Scientist: What surface of the target does this binder cover?

Colleague: The target is a GyrI-like domain-containing protein from Actinomycetes. The binder, an 89-residue minibinder rich in strands, covers a largely helical surface where leucines, valines and aromatic side chains lie among polar and charged groups. All structures and binding effects here are inferred by computation, not measured.

Scientist: Here is the target sequence: MIPTSVVCSSASTCSASRPSWNTRTAVAALKRLLDPANTVEVSRRTTAEIVAASIAETVAAQDILSWYADAMAEVDAALAAAGQSATGPPGGLYDNALFTDERGRLEVYVPVREPPRSGRVEPLVIPSTDLACAVHRGAHTDIDVTYGALGVWVNQHELTIAGPVHETYLVGPRDTPTEHQWRTEIGWPIAPA

And here is the starting binder: MSDSDDDFEITVTKLGDGDGIQTEALASNVLRVTDEDGDVVDLIATRDDDDFATLTATTADGVVEQRIRVNKAPLWLIGNNFLVIVRAR

Computed backbone of the complex, before any changes:
């Protein structure tokens, strides 16, 4: 449940075990992923290049939440020490192997004008990328609906997934504790099938 | 290059900790998924024509159907601890 959103900072939804609150069984979640009645709007766009401060490592799925918390704190500290301010929302680039192999490359970033080098923090240039995009509204407990809509859309448009998924935290826990106000853009790089 | 309904591969992987699943291929186009609560979904791929198939998910509570393209690339769905791949052979 939790690994589908690396940056989910809702502690209850980021738990590795299914909690005492029982919102969905595995079979029910799988059926919902396939339900065409969902109304998620998918669009295609080509992104602008992004210059960012980043940390990237290969991480086991069970370690994602602690890794993310430590990595983002380290990026924030490096930016403060360098006098840099974010130029856009934070995000992540997540290898598809994370989903297939329960470990994979995670790269988290904060856009900045002059990214510093400090500890694990390195400059990153995210190139212009052709994406299938959808914005997930609210808490990440049902983010699988948004991922499902993207997968179906890519299949229906004779496209294939061509790189790591992009998550952009337009409004997240760093901005507000009010989960229904959260907005997470999910973008998958695409190429002709 | 068979045109039969048996020309599919359906895989479902549940990622991460928590409730597991068991999968059983009942036919080349039918995968049964059972979770630890004892709930069952049957995933059935039925070819409609050279380009398309219908993927049906059937539980005790009902049925959903999703039209998928099968002539270019596999259906590849990631969501909330699942990876589902449907490939025509």
């Amino acid at each position: 449940m939790i690994p589908t959103s690396v940056v989910c900072s809702s502690a209850s939804t980021c738990s590795a075990s299914r909690p005492s609150w029982n919102t969905r069984t595995a079979v029910a979640a799988l059926k919902r992923l396939l339900d065409p009645a969902n109304t998620v709007e998918v669009s295609r766009r080509t992104t602008a290049e992004i210059v960012a401060a980043s940390i990237a490592e290969t991480v086991a799925a069970q370690d994602i939440l602690s890794w993310y918390a430590d990595a983002m704190a380290e990026v924030d500290a490096a930016l403060a020490a360098a006098g840099q301010s974010a130029t856009g929302p934070p995000g992540g680039l997540y290898d598809n192997a994370l989903f297939t192999d329960e470990r994979g490359r995670l790269e988290v970033y904060v856009p900045v004008r002059e990214p510093p080098r400090s500890g694990r923090v390195e400059p990153l240039v995210i190139p212009s990328t052709d994406l299938a995009c959808a914005v997930h509204r609210g808490a990440h407990t049902d983010i699988d609906v948004t991922y499902g809509a993207l997968g179906v859309w890519v299949n229906q448009h004779e496209l294939t997934i061509a790189g790591p998924v992009h998550e952009t935290y337009l409004v997240g826990p760093r901005d507000t504790p009010t989960e229904h106000q959260w907005r997470t853009e999910i973008g998958w790089p695409i190429a002709p099938a | 290059m068979s045109d039969s309904d048996d020309d599919f591969e359906i895989t479902v992987t549940k990622l991460g900790d928590g409730d597991g699943i068991q999968t059983e291929a009942l036919a080349s186009n039918v995968l049964r998924v059972t979770d630890e609560d004892g709930d069952v979904v049957d995933l059935i791929a039925t070819r409609d024509d050279d380009d398309f198939a219908t993927l049906t998910a059937t539980t005790a509570d009902g049925v959903v159907e999703q039209r998928i393209r099968v002539n270019k690339a596999p259906l590849w769905l990631i969501g909330n601890n699942f990876l589902v791949i449907v490939r025509a052979r």

Each trial edits the best design so far and is compared with it. What happens with V64Q?

Colleague: It is expected to reduce affinity, so valine stays. In binder strand 6, either side chain rests against target K31, L34 and D35, but polar glutamine may suit the leucine less well. Backbone hydrogen bonds from binder G16 to target E102 and binder G62 to target K31 also disappear.

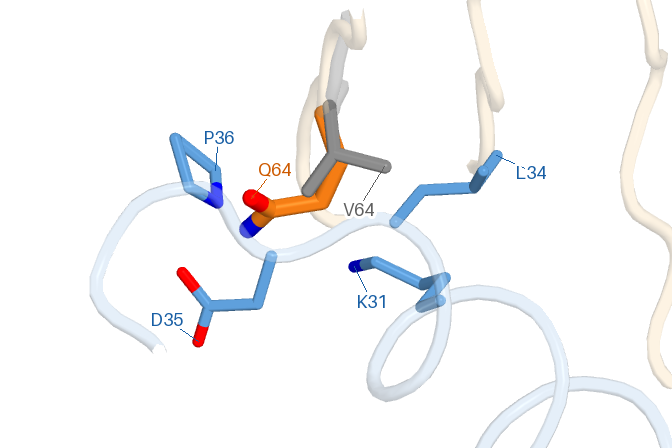
V64Q beside target K31, L34, D35 and P36, with the old side chain gray, the new one orange and target residues blue. In every panel, a dashed line is a polar contact in that particular model; the text follows the consensus of the predictions, so the two can differ.

Scientist: What about T56S?

Colleague: Predicted affinity is about the same, and the edit is not kept. Neither residue holds a steady target contact from this spot in strand 5, so removing a methyl group plausibly costs little.

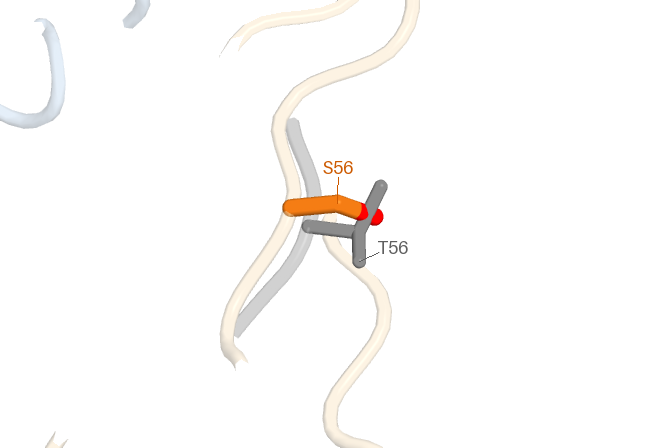
T56S, with no target residue near enough to draw.

Scientist: And W76F?

Colleague: No real change in affinity is expected, and tryptophan remains. From strand 7 it lies against target N96 and I161, whereas the smaller phenylalanine only grazes target G151. The contacts don't explain why that loss is tolerated.

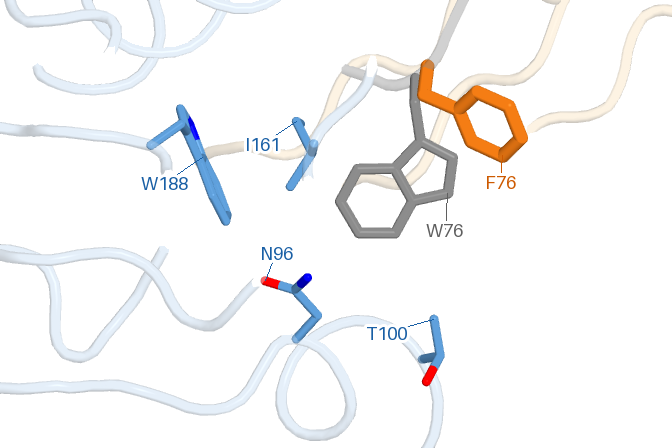
W76F with target N96, T100, I161 and W188.

Scientist: How does D61P fare?

Colleague: It leaves expected affinity much as it was, and is not adopted. This loop aspartate only brushes target K31, and proline makes no lasting contact, so little seems to be at stake.

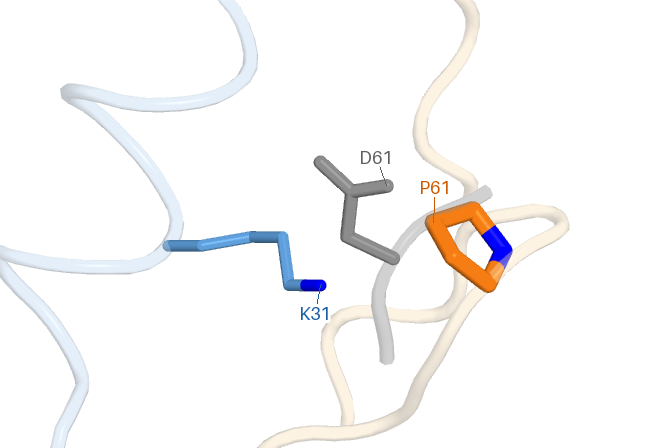
D61P near target K31.

Scientist: The next trial combines D35P, F52W and I68Q.

Colleague: Together they are expected to reduce affinity sharply, and all are dropped. No reliable bound arrangement emerges, so only the old contacts offer clues. Binder D35, in strand 3, hydrogen-bonds to target T25 and the backbone of target V27. Binder F52 and I68 merely skim the target around Q156. Proline would remove those bonds and could distort the strand, making it a suspect, but the trial doesn't isolate it.

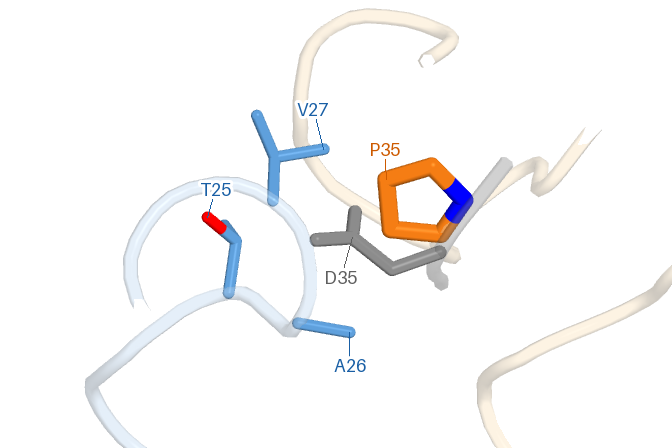
D35P with target T25, A26 and V27.

Scientist: What does I78V do?

Colleague: This edit is expected to enhance affinity, and it joins the best design so far. Both residues sit in strand 7 against target F99 and W188, and binder W76 now reaches target F99 too. Valine keeps the branched, nonpolar character with one carbon fewer, which may let its neighbors settle closer to this aromatic patch.

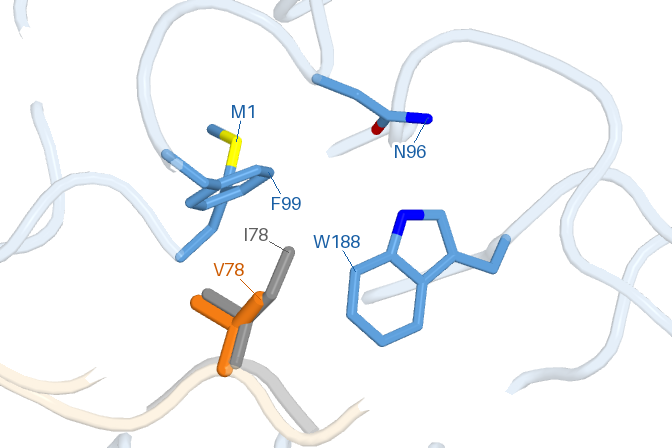
I78V among target M1, N96, F99 and W188.

Scientist: With that in place, what about K72Y?

Colleague: A large reduction in affinity is expected, so lysine stays. Both residues contact target E158 and A193 from a binder loop, and tyrosine even adds a hydrogen bond to the backbone of target N155. Losing a positive charge near the glutamate, or fitting in a rigid ring, may outweigh that bond.

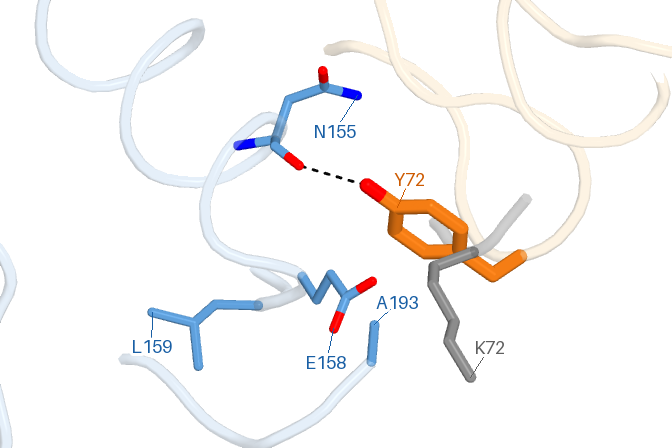
K72Y with target N155, E158, L159 and A193.

Scientist: And L55K?

Colleague: It is expected to reduce affinity greatly and is discarded. Binder L55, in strand 5, makes a hydrophobic contact with target L34. With lysine, the binder cannot be placed with confidence. A likely reason is the cost of burying a charge against a nonpolar side chain.

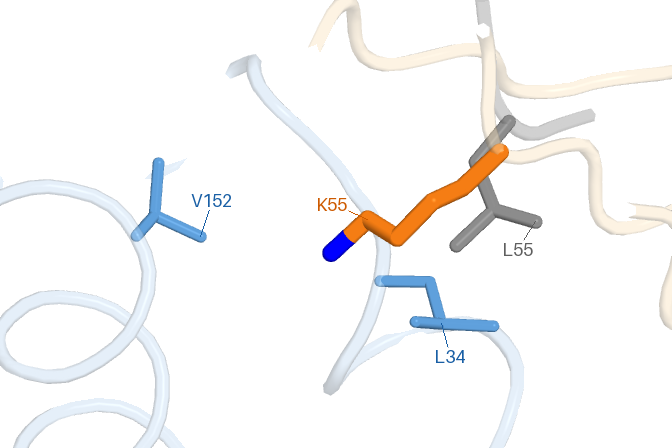
L55K with target L34 and V152.

Scientist: What comes of I68Y, G79W and L83M together?

Colleague: Predicted affinity falls steeply, and none is kept. Binder position 68 stays marginal, while position 83 trades target T100 for F99. The binder's loop glycine scarcely met the target, but tryptophan there presses on target A26, A29, L30 and L33 and hydrogen-bonds to the A26 backbone. The binder shifts, and its D35 loses the bond to the target V27 backbone. The added bulk may displace the binder, though the edits cannot be judged separately.

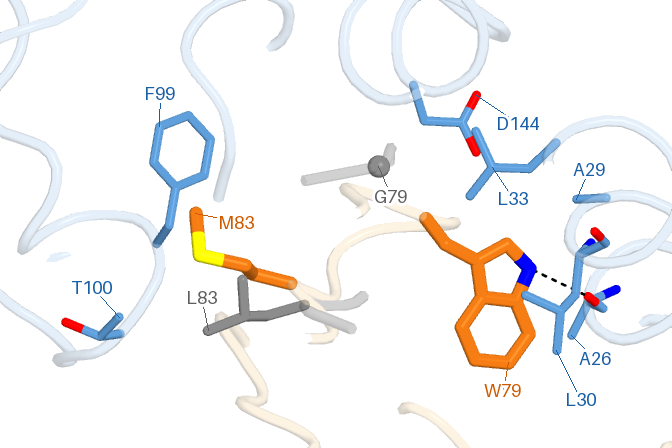
G79W and L83M with target A26, A29, L30, L33, F99, T100 and D144.

Scientist: How about L15W?

Colleague: That is expected to reduce affinity, so leucine remains. This loop residue leans on target F99, and tryptophan extends the contact to target E102. However, binder D35 loses its bond to the target V27 backbone, and binder G62 its bond to target K31. Accommodating the ring may disturb the fit elsewhere.

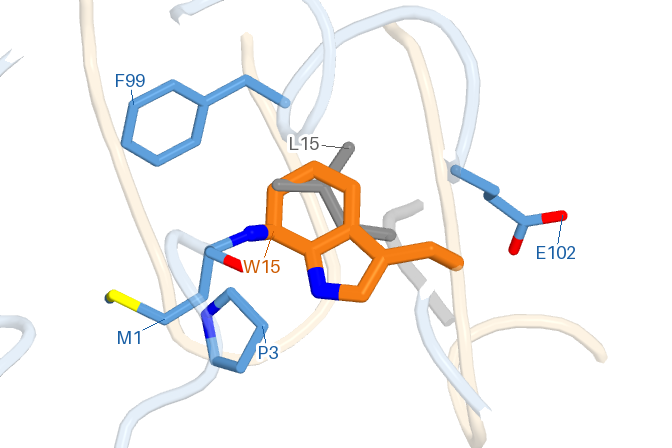
L15W with target M1, P3, F99 and E102.

Scientist: Next are V64H, R69N and W76I.

Colleague: The set is expected to reduce affinity substantially and is left behind. Binder R69, in strand 6, gives up a salt bridge with target E158 for a hydrogen bond. Isoleucine at binder position 76 loses tryptophan's contacts with target N96, F99, I161 and W188. Binder H64 still meets target K31, but the bonds to that lysine from binder T59 and G62 vanish. Any of these changes could contribute.

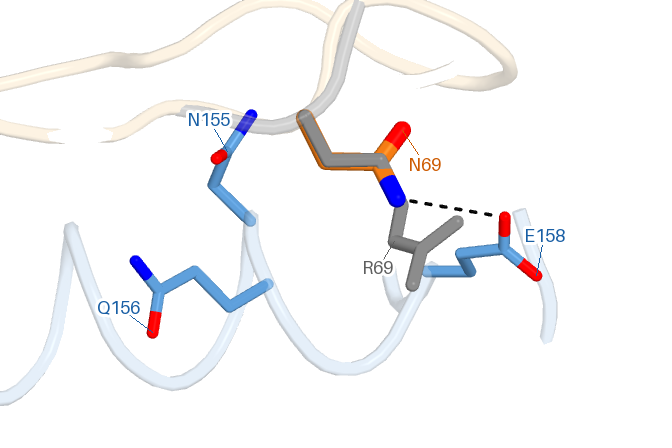
R69N with target N155, Q156 and E158.

Scientist: What does T59D change?

Colleague: Affinity is expected to hold level, and threonine stays. In strand 5, its hydrogen bond to target K31 becomes a salt bridge with aspartate. The extra attraction may be offset by the cost of stripping water from a charged group.

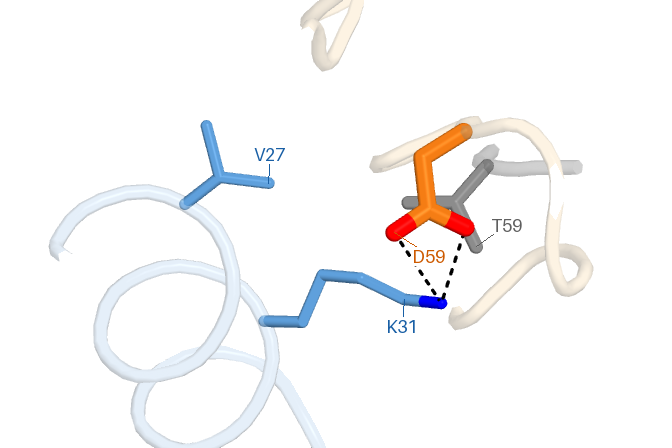
T59D with target V27 and K31.

Scientist: And D37T, V40I and R69M?

Colleague: They are expected to reduce affinity and are not retained. Binder positions 37 and 40 remain at the fringe, by target T25 and V27 respectively. Methionine preserves position 69's backbone bond to target N155 but cannot form the salt bridge to target E158. That loss may matter, although binder K72 picks up a bridge to the same glutamate and the edits are not separated.

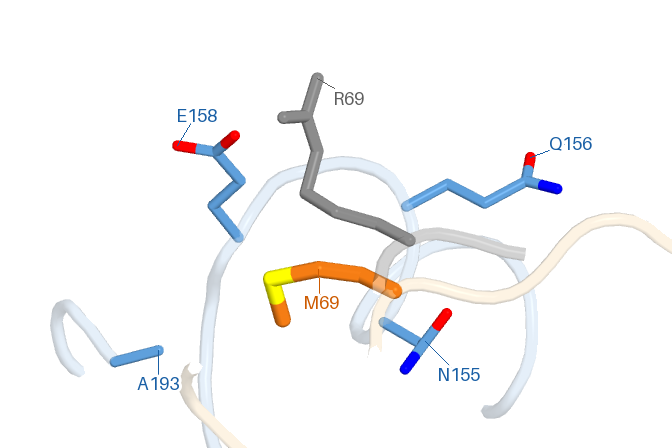
R69M with target N155, Q156, E158 and A193.

Scientist: What happens with L83T?

Colleague: Enhanced affinity is expected, and it is carried forward with I78V. In strand 8, leucine rested on target T100. Threonine instead sits against target F99 and hydrogen-bonds to its backbone, suggesting that a small polar residue suits this edge of the aromatic patch. Binder T13 now covers target T100.

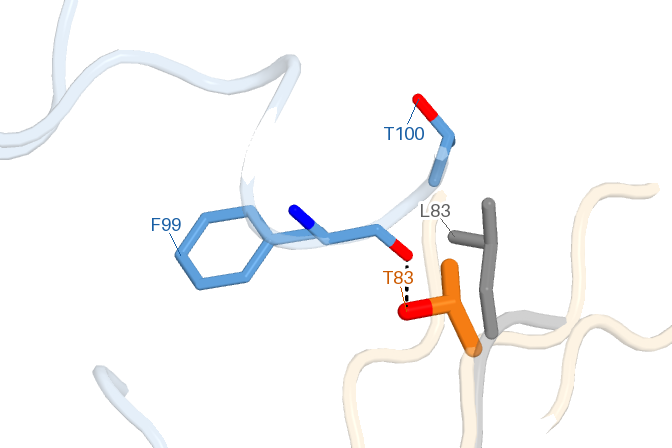
L83T with target F99 and T100.

Scientist: How do E65R, N71G and L75A fare?

Colleague: They are expected to reduce affinity markedly, so none stays. Binder position 65 remains peripheral, and glycine at 71 loses faint contact with target N155 and E158. Alanine in strand 7 hardly reaches target N155, which binder L75 lay against. Lost packing or a floppier loop could be responsible, but the trial cannot assign blame.

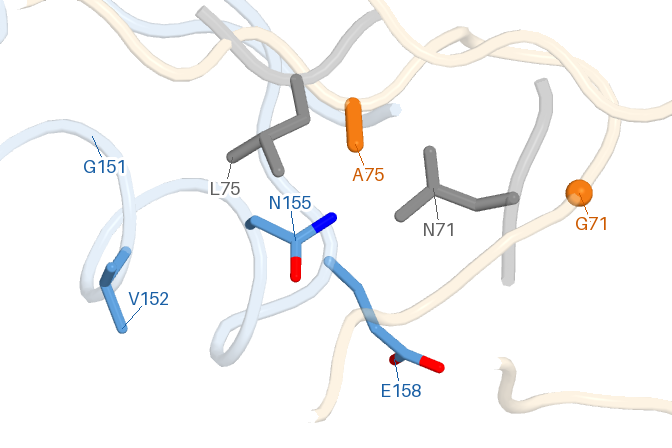
L75A and N71G with target G151, V152, N155 and E158.

Scientist: What about R69K?

Colleague: Predicted affinity is essentially unchanged, and arginine is kept. Lysine maintains both the backbone bond to target N155 and the salt bridge to target E158. Alongside the sets containing asparagine or methionine here, this suggests that positive charge matters more than the exact side chain.

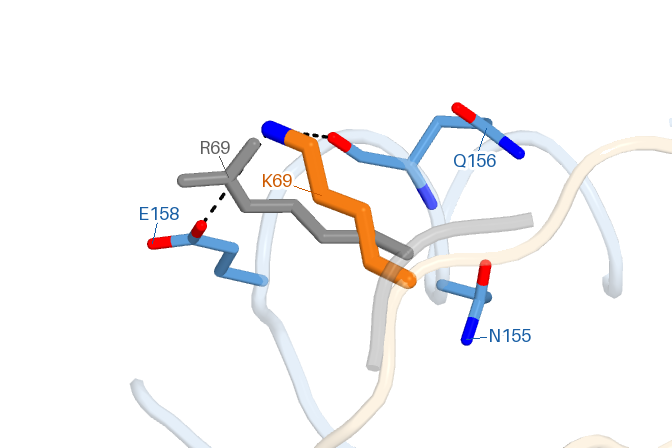
R69K with target N155, Q156 and E158.

Scientist: And K14L?

Colleague: It is expected to reduce affinity, so lysine remains. Either residue in strand 1 only grazes target E102. Removing a positive charge near that glutamate might hurt, but the direct contacts offer no clear explanation.

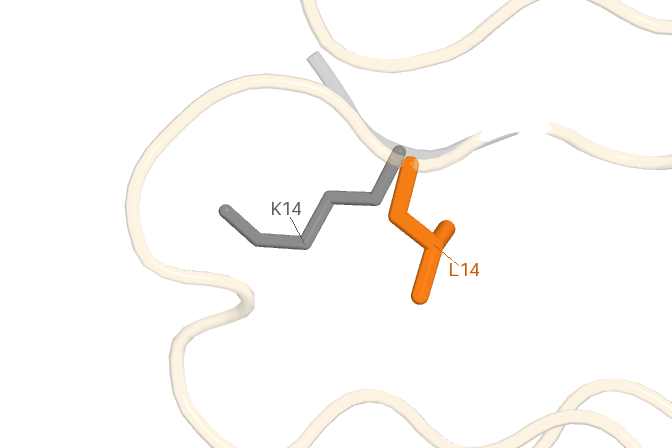
K14L, with no target residue close enough to show.

Scientist: What about V12M, F52W and T56S together?

Colleague: The combination is expected to enhance affinity and becomes the best design so far. Methionine in strand 1 just reaches target L30, where valine had no steady contact in the preceding design. In strand 5, binder W52 makes no lasting contact and S56 only brushes target L34. Elsewhere, binder D35 gains a hydrogen bond to target T25, and binder L15 and I21 meet target E102 and A26 respectively. The benefit may be indirect, and no single edit earns the credit.

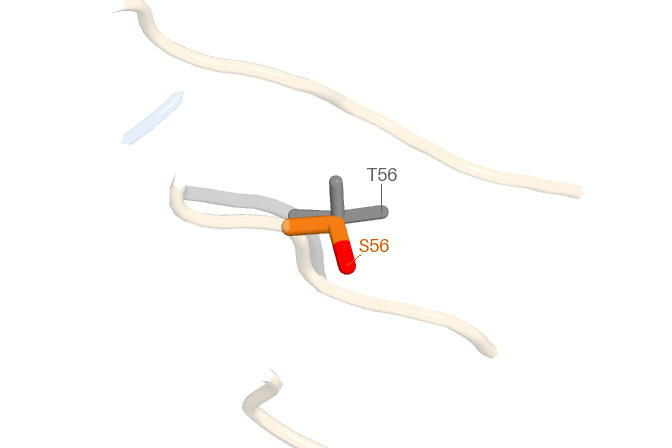
T56S, with no target residue within drawing range.

Scientist: Which design is best overall?

Colleague: The one carrying V12M, F52W, T56S, I78V and L83T. Together these are expected to enhance affinity greatly over the start, and the interface is predicted with confidence. Its sequence is: MSDSDDDFEITMTKLGDGDGIQTEALASNVLRVTDEDGDVVDLIATRDDDDWATLSATTADGVVEQRIRVNKAPLWLVGNNFTVIVRAR

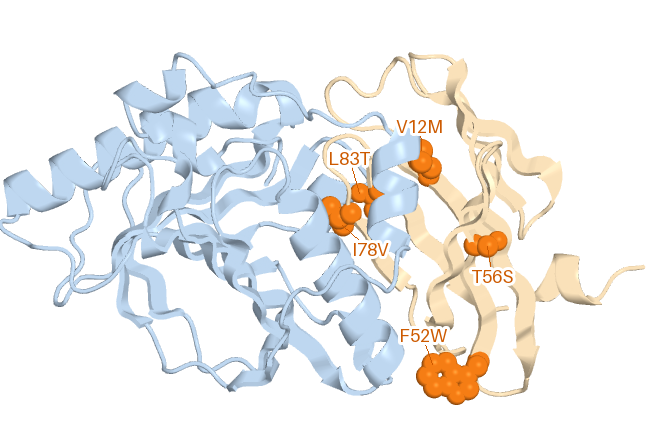
The whole final complex, with the target pale blue, the binder pale orange and side chains that differ from the start as orange spheres.

Scientist: So what does this target want from a binder?

Colleague: The predictions favor nonpolar cover for the target helix bearing V27, L30, L33 and L34, supplied by binder V33, V41, L43, L55, V64 and F82. At the target's aromatic patch, F99 and W188, they favor compact valine at binder position 78, leucine at 15 and threonine at 83 to bond with the target backbone. Binder position 76 carries tryptophan, though phenylalanine is tolerated in the starting design.

Around these patches, the favored design uses binder D35 to hydrogen-bond with target T25 and V27, and the backbone of binder R67 and R69 to bond with target Q156 and N155. Near target E158, the predictions favor arginine or lysine at binder position 69, and lysine over tyrosine at 72.

They disfavor lysine at binder position 55, glutamine at 64, leucine at 14 and tryptophan at 15. Proline at 35, alanine at 75 and tryptophan at 79 also deserve caution, though each appears only in combination. Overall, they favor modest changes that preserve the existing fit over large rings added at positions already against the target.